# Minibinder interface with a bacterial thioesterase domain-containing protein

Target, a thioesterase domain-containing protein from Bacteria: MTAGPEPNERVAEVRERVDASTFHRAFGMRLEHVAEGEVDLRLEAGPEHLNLMGTVHGGVLATLADSATGLAYRTVLEPGTTFTTIQLSLTYLTAGRAGRIVARGRVVKQGRRTGYAEADVVDGKGKLLARATALLAVTPEPQ

Starting minibinder: YVYTLIPTLRATVYYLAREGADPEDVEMVMELLEEAAEELRASGGDNTPALAEVRSLYERAEAMQ

This is the structural model for those sequences.
Amino acid sequence: MTAGPEPNERVAEVRERVDASTFHRAFGMRLEHVAEGEVDLRLEAGPEHLNLMGTVHGGVLATLADSATGLAYRTVLEPGTTFTTIQLSLTYLTAGRAGRIVARGRVVKQGRRTGYAEADVVDGKGKLLARATALLAVTPEPQ
Amino acid sequence: YVYTLIPTLRATVYYLAREGADPEDVEMVMELLEEAAEELRASGGDNTPALAEVRSLYERAEAMQ
Repeated sequence: MTAGPEPNERVAEVRERVDASTFHRAFGMRLEHVAEGEVDLRLEAGPEHLNLMGTVHGGVLATLADSATGLAYRTVLEPGTTFTTIQLSLTYLTAGRAGRIVARGRVVKQGRRTGYAEADVVDGKGKLLARATALLAVTPEPQ
Repeated sequence: YVYTLIPTLRATVYYLAREGADPEDVEMVMELLEEAAEELRASGGDNTPALAEVRSLYERAEAMQ
């Protein structure tokens, strides 16, 4: 009986899940980096991601941040557990433009039934567009 | 960072109060609240509303132990 999946197994699982995800594909999100506690998601923002003012929709930045924090946390889940995001908190700092956007999700702390992750959402020049924190509720995996 | 973190810490204290306060989870949120308090004092001094809220959240978490 293994004590749990090794870090490489969870990392590989996240890569497979993102590759297979119709949501990520349809939204245009691609995995740029994955390691234990770390996920970078990239989006090439185009016309379909813009608000009526021609800047990147705040919901797009929020979706990137939500996915990056959740996927980062998935890399550190104990065997037999999953999570649900209970709170995603964002501060929007700078309007995004069409082009490259990256959400850098990082696990901050793991508790027993809760976890914390954060994400910085940056443009292609590294300018911080938004900052997010997430509370994740850890639950048994349904089987 | 700290101003984005505070709403999440507030949500956590509330969540633990409603759903059950596992000691490990309470310790974790208290550590984050201490870090937030230190950052707020360093940037804005001892008498800000944000610091008062963080201290109040810390006291609530402490009472769960």

All structures and binding effects here are model predictions, so experiments might show something different.

## Helix 1 and positions away from the target

With Thr12Ile, Asp46Asn and Ser56Ala, the modelled complex seems more tightly bound, and this variant becomes the incumbent. Thr12, in binder helix 1, hydrogen-bonds to target Tyr116 and rests against both it and Leu135. Isoleucine gives up the bond but keeps the Leu135 contact, and the binder's Leu5, Tyr15 and Met28 gain packing against target Tyr116, Leu135 and Gly115, respectively. A nonpolar side chain plausibly suits this patch. Positions 46 and 56 make no lasting target contact, but no single substitution can be credited.

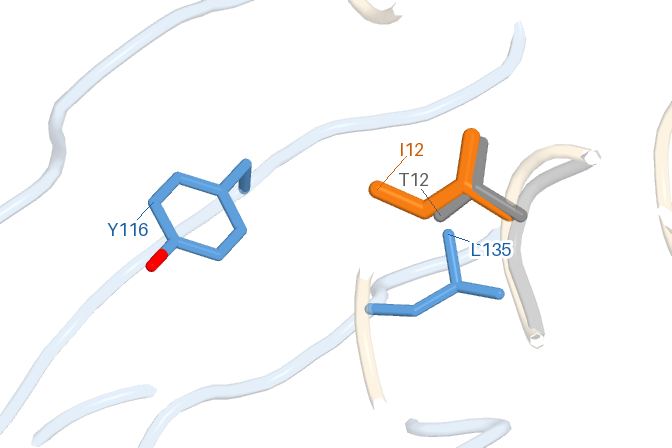
Thr12Ile, with the old side chain in gray, the new one in orange, and target Tyr116 and Leu135 in blue. Throughout, dashed lines are the polar contacts of just the one model drawn; a bond that most other predictions lack is treated as absent in the text.

The Val54Ile, Glu59Arg variant is predicted to bind more strongly than the incumbent, and it takes over with both substitutions. These positions lie in binder helix 3, and neither has a steady hold on the target before or after. The contacts do not explain the gain, though an effect on the binder's own fold or charge is possible.

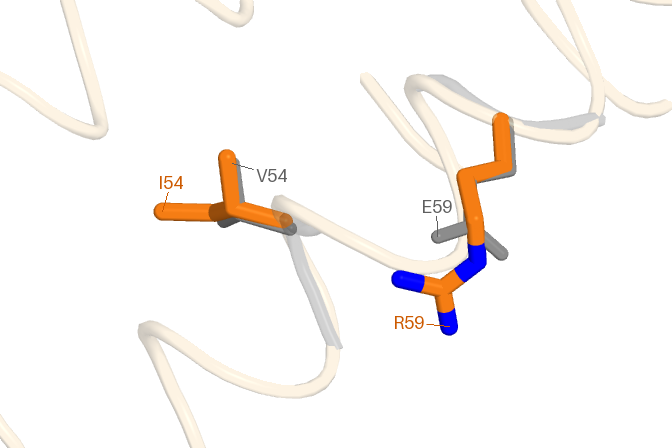
Val54Ile and Glu59Arg, with no target residue near enough to draw.

Thr4Gln is predicted to be affinity-reducing and is dropped. Thr4, in helix 1, nestles against target Ser89, Leu90, Ala132 and Thr133, with a hydrogen bond to Thr91 and a backbone hydrogen bond to Thr133. Glutamine only rests against Thr91 and Arg131. Binder Thr8 also loses its bond to target Ser89, and binder Leu5 leaves target Tyr116. The longer side chain probably cannot fit where threonine holds a hydroxyl close to the strands.

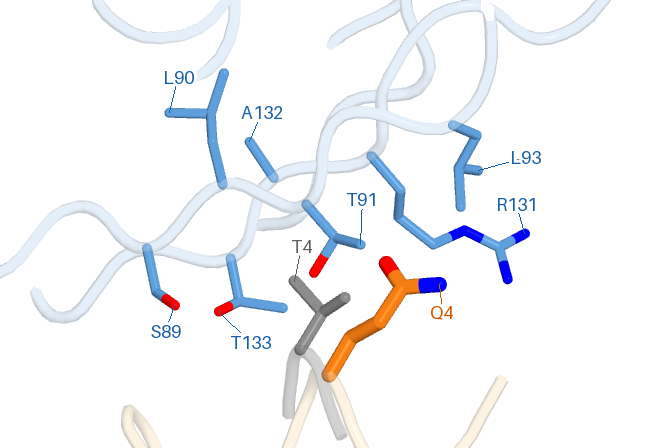
Thr4Gln beside target Ser89, Leu90, Thr91, Arg131, Ala132 and Thr133.

## Both helices along the target's strands

With Asp22Met and Leu32Met, the complex is predicted to be far more loosely bound, so the incumbent stays. Asp22, in the binder loop between helices 1 and 2, forms a salt bridge with target Arg112. Methionine lies against Arg112 and Arg113 but has no charge to pair with them. In helix 2, Met32 keeps leucine's contacts with target Lys109 and Tyr116, while helix 1 loses packing on target Tyr116, Ala134 and Leu135. The missing salt bridge is a plausible cause, but the substitutions are not separated.

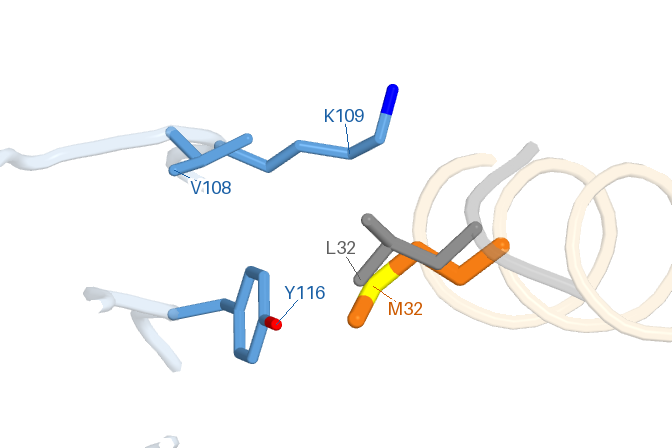
Leu32Met beside target Val108, Lys109 and Tyr116.

The Pro7Ser variant is expected to bind more weakly than the incumbent and is set aside. Pro7, in helix 1, only grazes target Gln87 and Ser89. Serine adds hydrogen bonding to Gln87, while binder Thr4 loses contact with target Ala132. Proline's rigidity may help shape this end of the helix, and an exposed hydrogen bond often gains little because water offers the same partnership.

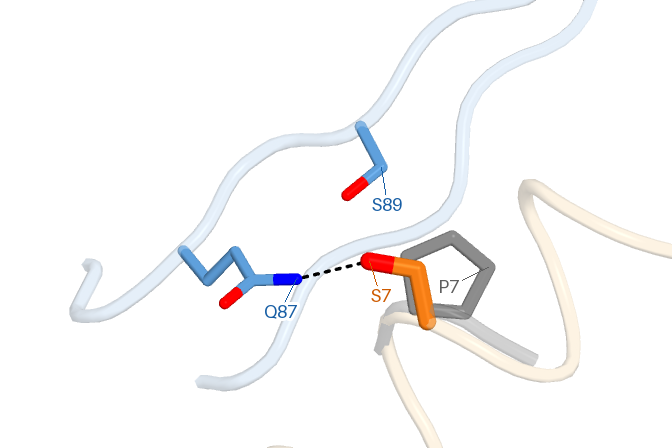
Pro7Ser beside target Gln87 and Ser89.

Thr8Gln is classed as strongly affinity-reducing in the prediction and is discarded. Thr8, in helix 1, hydrogen-bonds to target Ser89 and Thr133, including the latter's backbone, and fits against Tyr116, Ala134 and Leu135. With glutamine, the binder cannot be placed reliably on the target, so there are no new contacts to read. Glutamine is also polar, which suggests that this enclosed site depends on threonine's compact shape as well as its hydroxyl.

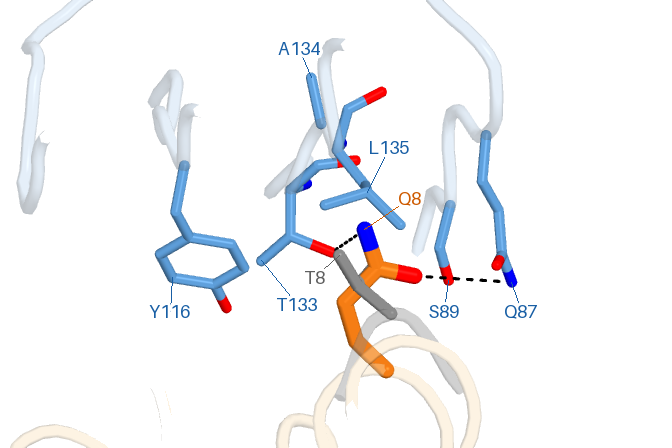
Thr8Gln among target Gln87, Ser89, Tyr116, Thr133, Ala134 and Leu135.

With Pro7Glu and Met28Leu, the modelled complex seems much more loosely bound, and neither is kept. Its arrangement is too uncertain to interpret. In the incumbent, Met28 of helix 2 lies across target Lys109, Gln110, Gly111, Thr114 and Gly115. A flexible, unbranched chain may follow this glycine-containing surface better than leucine can. However, replacing binder Pro7 with serine already carries a cost, so losing the proline could contribute here too.

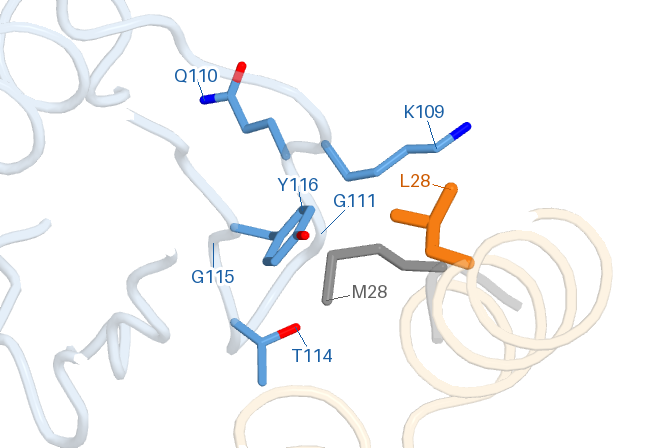
Met28Leu beside target Lys109, Gln110, Gly111, Thr114, Gly115 and Tyr116.

## Around target Tyr116

The Leu32Ala variant is expected to bind far more weakly than the incumbent and is not carried forward. Alanine still touches target Lys109 and Tyr116 from helix 2, but offers them much less nonpolar surface. Farther away, binder Thr8 loses its bond to target Ser89, and binder Asp25 loses packing on target Thr114. Leucine's bulk may both fill this spot and brace the helices, a role for which its branched shape could also matter.

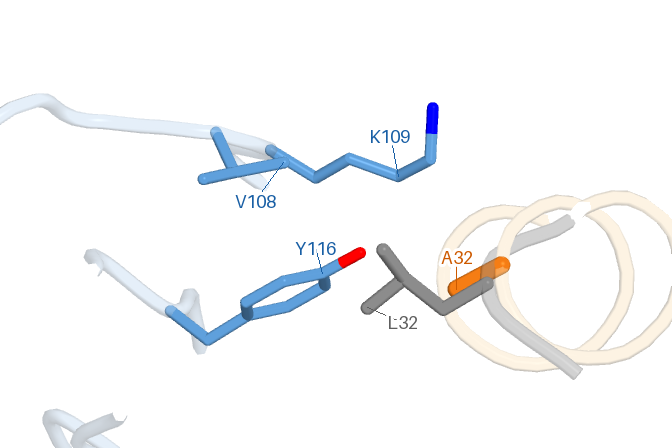
Leu32Ala beside target Val108, Lys109 and Tyr116.

Leu5Lys is predicted to be strongly affinity-enhancing, and the variant becomes the incumbent. Leu5, in helix 1, rests on target Tyr116. Lysine only brushes Tyr116, Glu118 and Thr133, while binder Leu9 gains packing on Tyr116. A positive charge near acidic Glu118 may be favorable, and a flexible side chain may let Leu9 settle. No steady salt bridge appears, however, and the contacts only partly account for so large a gain.

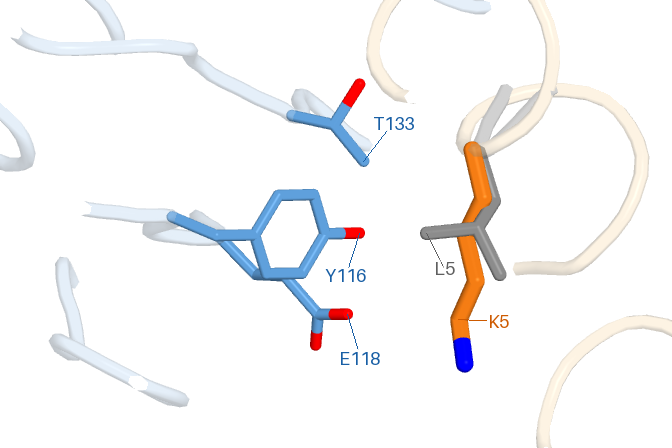
Leu5Lys near target Tyr116, Glu118 and Thr133.

## The target's Gly111–Arg113 loop and neighboring Lys109

With Glu24Arg, the modelled complex seems about as tightly bound as before, and the incumbent stays. Glu24, early in helix 2, leans on target Gly111 and Arg112 without forming a salt bridge. Arginine keeps that packing and adds a hydrogen bond to the Gly111 backbone. Since reversing the charge changes so little, the glutamate's charge is probably not essential.

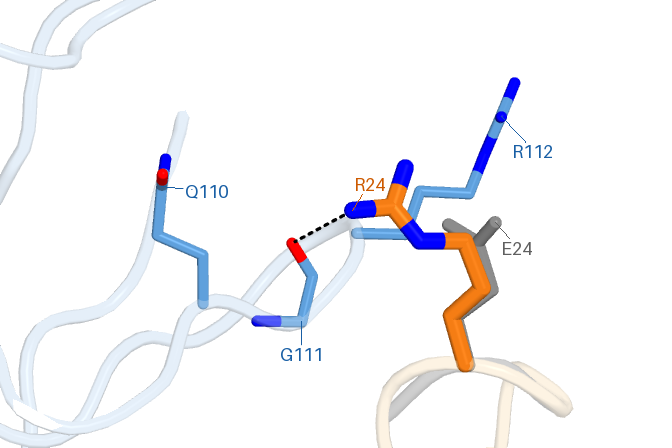
Glu24Arg beside target Gln110, Gly111 and Arg112.

The Glu24Leu variant is predicted to bind on par with the incumbent and is not adopted. Leucine touches target Gly111 and Arg112 just as glutamate does. Acidic, basic and nonpolar side chains all fare alike, as might be expected of a partly exposed position at the rim.

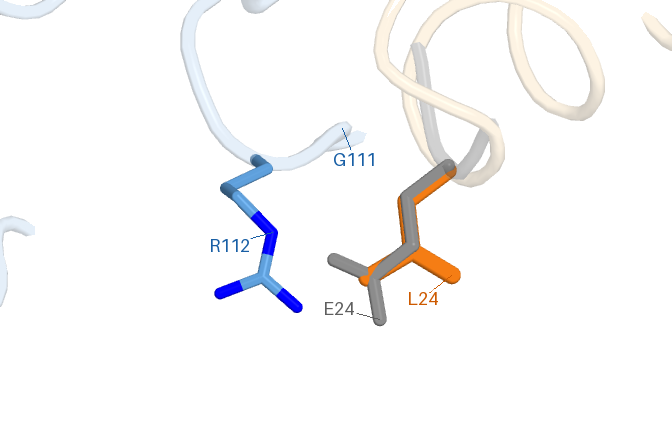
Glu24Leu beside target Gly111 and Arg112.

Lys5Val, Glu31Trp and Glu35Tyr together are predicted to be strongly affinity-reducing, and all are dropped. Glu31 and Glu35, in helix 2, each form a salt bridge with target Lys109. Trp31 merely packs against that lysine, and Tyr35 has no lasting target contact. Val5 grazes the same residues as Lys5 but lacks its charge. Binder Glu19 gains a backbone hydrogen bond with target Arg113, while binder Thr8 and Asp25 each lose some of their hold. Lost charge pairing is a likely cause, though its share at each position is unknown.

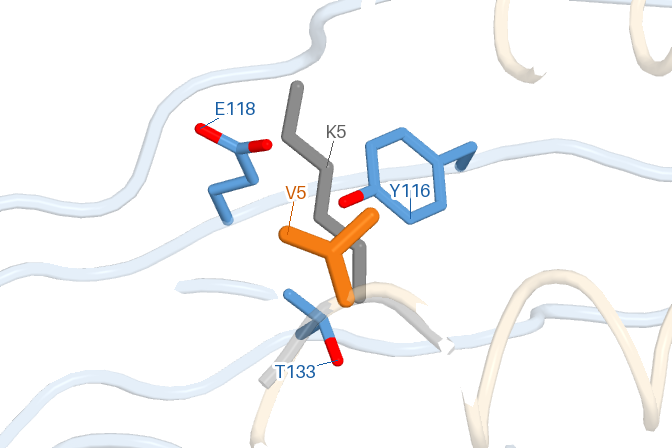
Lys5Val near target Tyr116, Glu118 and Thr133.

## The strands at target Thr91 and Thr133

With Thr4Lys, Leu16Lys and Asp22Glu, the complex is predicted to be far more loosely bound, and the incumbent stands. No dependable binding arrangement emerges. Lys4 puts a long, positive side chain into threonine's close-fitting site, near target Arg131. Lys16 adds charge where leucine in helix 1 only skims target Thr114, and Glu22 lengthens the acid that pairs with target Arg112. The position 4 substitution is a natural suspect given the glutamine result, but any of them could contribute.

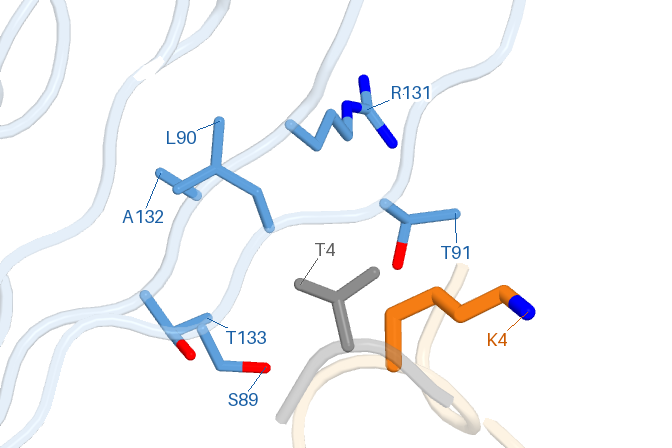
Thr4Lys among target Ser89, Leu90, Thr91, Arg131, Ala132 and Thr133.

The Thr4Gln, Ile12Leu variant is expected to bind more weakly than the incumbent and is set aside. Gln4 keeps the backbone hydrogen bond with target Thr133 but loses the bond to Thr91. Ile12, which in the incumbent touches target Tyr116 as well as Leu135, gives way to a leucine touching Thr114 and Leu135. Binder Thr8 loses its bonds to target Ser89 and the Thr133 backbone, and binder Tyr15 leaves Leu135. Thr4Gln is unfavorable alone, so the result says little about leucine beyond its failure to compensate.

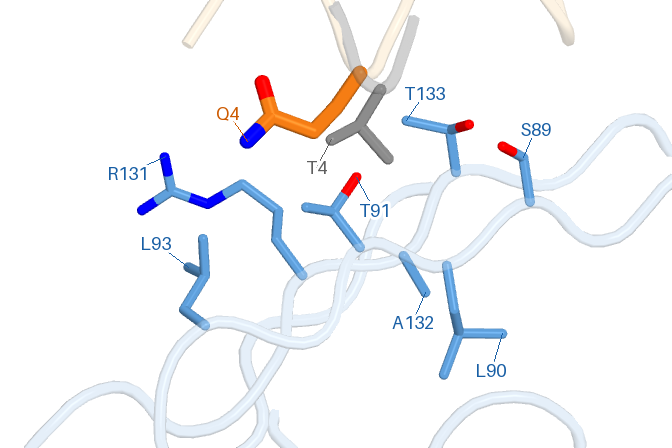
Thr4Gln beside target Ser89, Leu90, Thr91, Arg131, Ala132 and Thr133.

Thr4His, Glu24Phe and Glu35Pro are jointly classed as affinity-reducing in the prediction, and none is retained. His4 touches only target Arg131, and binder Thr8 again loses its bonds to target Ser89 and the Thr133 backbone. Binder Lys5 gains packing on Thr133, but Leu9 leaves target Tyr116. Phe24 contacts only target Arg112. Pro35 gives up the salt bridge to target Lys109 and may distort helix 2. The pattern again suggests that a larger residue at position 4 unseats Thr8, although histidine's effect is not isolated.

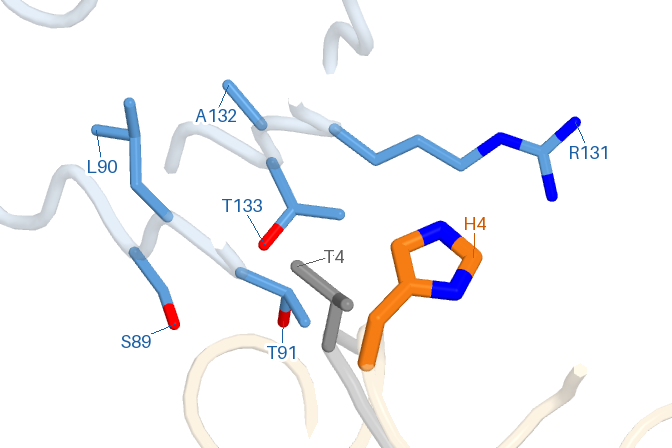
Thr4His beside target Ser89, Leu90, Thr91, Arg131, Ala132 and Thr133.

## The turn from target Arg112 to Thr114

With Asp25Thr, the modelled complex seems much more loosely bound, so aspartate stays. From helix 2, Asp25 hydrogen-bonds to the backbone of target Arg112, Arg113 and Thr114, and also to the Thr114 side chain. Threonine keeps only its packing and bonding with Thr114. Binder Glu24 picks up a bond to the Arg112 backbone, but Asp22 loses its salt bridge, and Leu9 and Ile12 leave target Tyr116. A carboxylate can accept hydrogen bonds from a whole run of backbone NH groups, which a neutral hydroxyl probably cannot match.

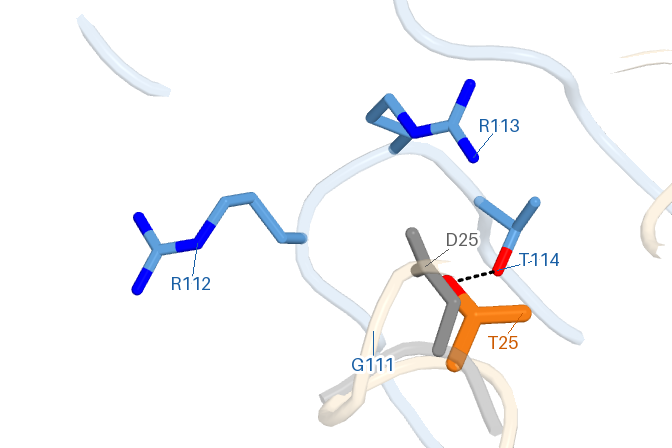
Asp25Thr beside target Gly111, Arg112, Arg113 and Thr114.

The Glu19Trp variant is expected to bind about as well as the incumbent, which stays in place. Glu19, in helix 1, makes only glancing contact with target Arg113, and tryptophan finds no steady partner. There seems to be little to lose here, and no surface within reach for the large ring to cover.

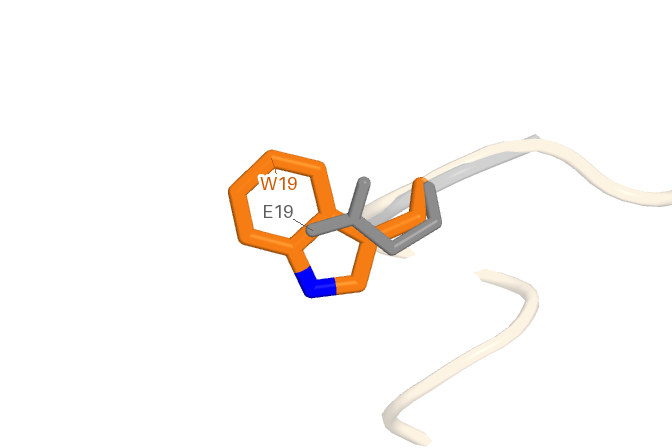
Glu19Trp, with no target residue near enough to draw.

## The resulting design

The best design overall carries Leu5Lys, Thr12Ile, Asp46Asn, Val54Ile, Ser56Ala and Glu59Arg. It is predicted to bind far more strongly than the starting minibinder, with a confidently modelled interface.

Final sequence: YVYTKIPTLRAIVYYLAREGADPEDVEMVMELLEEAAEELRASGGNNTPALAEIRALYRRAEAMQ

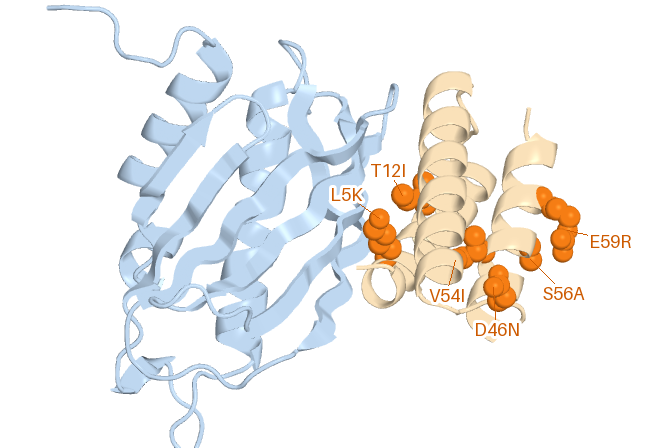
The whole final complex, with the target in pale blue, the binder in pale orange, and side chains that differ from the start as orange spheres.

## What this target wants from a binder

Along the target's strands, the predictions favor small hydroxyl-bearing side chains: binder Thr4 against Thr91 and Thr133, and binder Thr8 against Ser89 and Thr133. Every variant with a larger residue at either position fares worse.

Around target Tyr116 and Leu135, they favor nonpolar packing from binder Leu9, Ile12, Tyr15 and Leu32, with Met28 covering the stretch beside target Gly111 and Gly115. The evidence is clearest for keeping bulk at position 32. Nearby, binder position 5 prefers lysine to leucine, perhaps because of target Glu118, and position 7 prefers proline to serine.

At the target's basic loop, the predictions favor an acid, above all binder Asp25 against the Arg112–Thr114 backbone. Binder Asp22 pairs with target Arg112, and binder Glu31 and Glu35 with target Lys109. These also look worth keeping, although they are only ever replaced in combination with other substitutions.

Binder positions 19 and 24 tolerate the single substitutions tried but offer no predicted gain. The changes to avoid are crowding the threonine sites, shrinking Leu32, and removing the acids that pair with the target's loop and Lys109.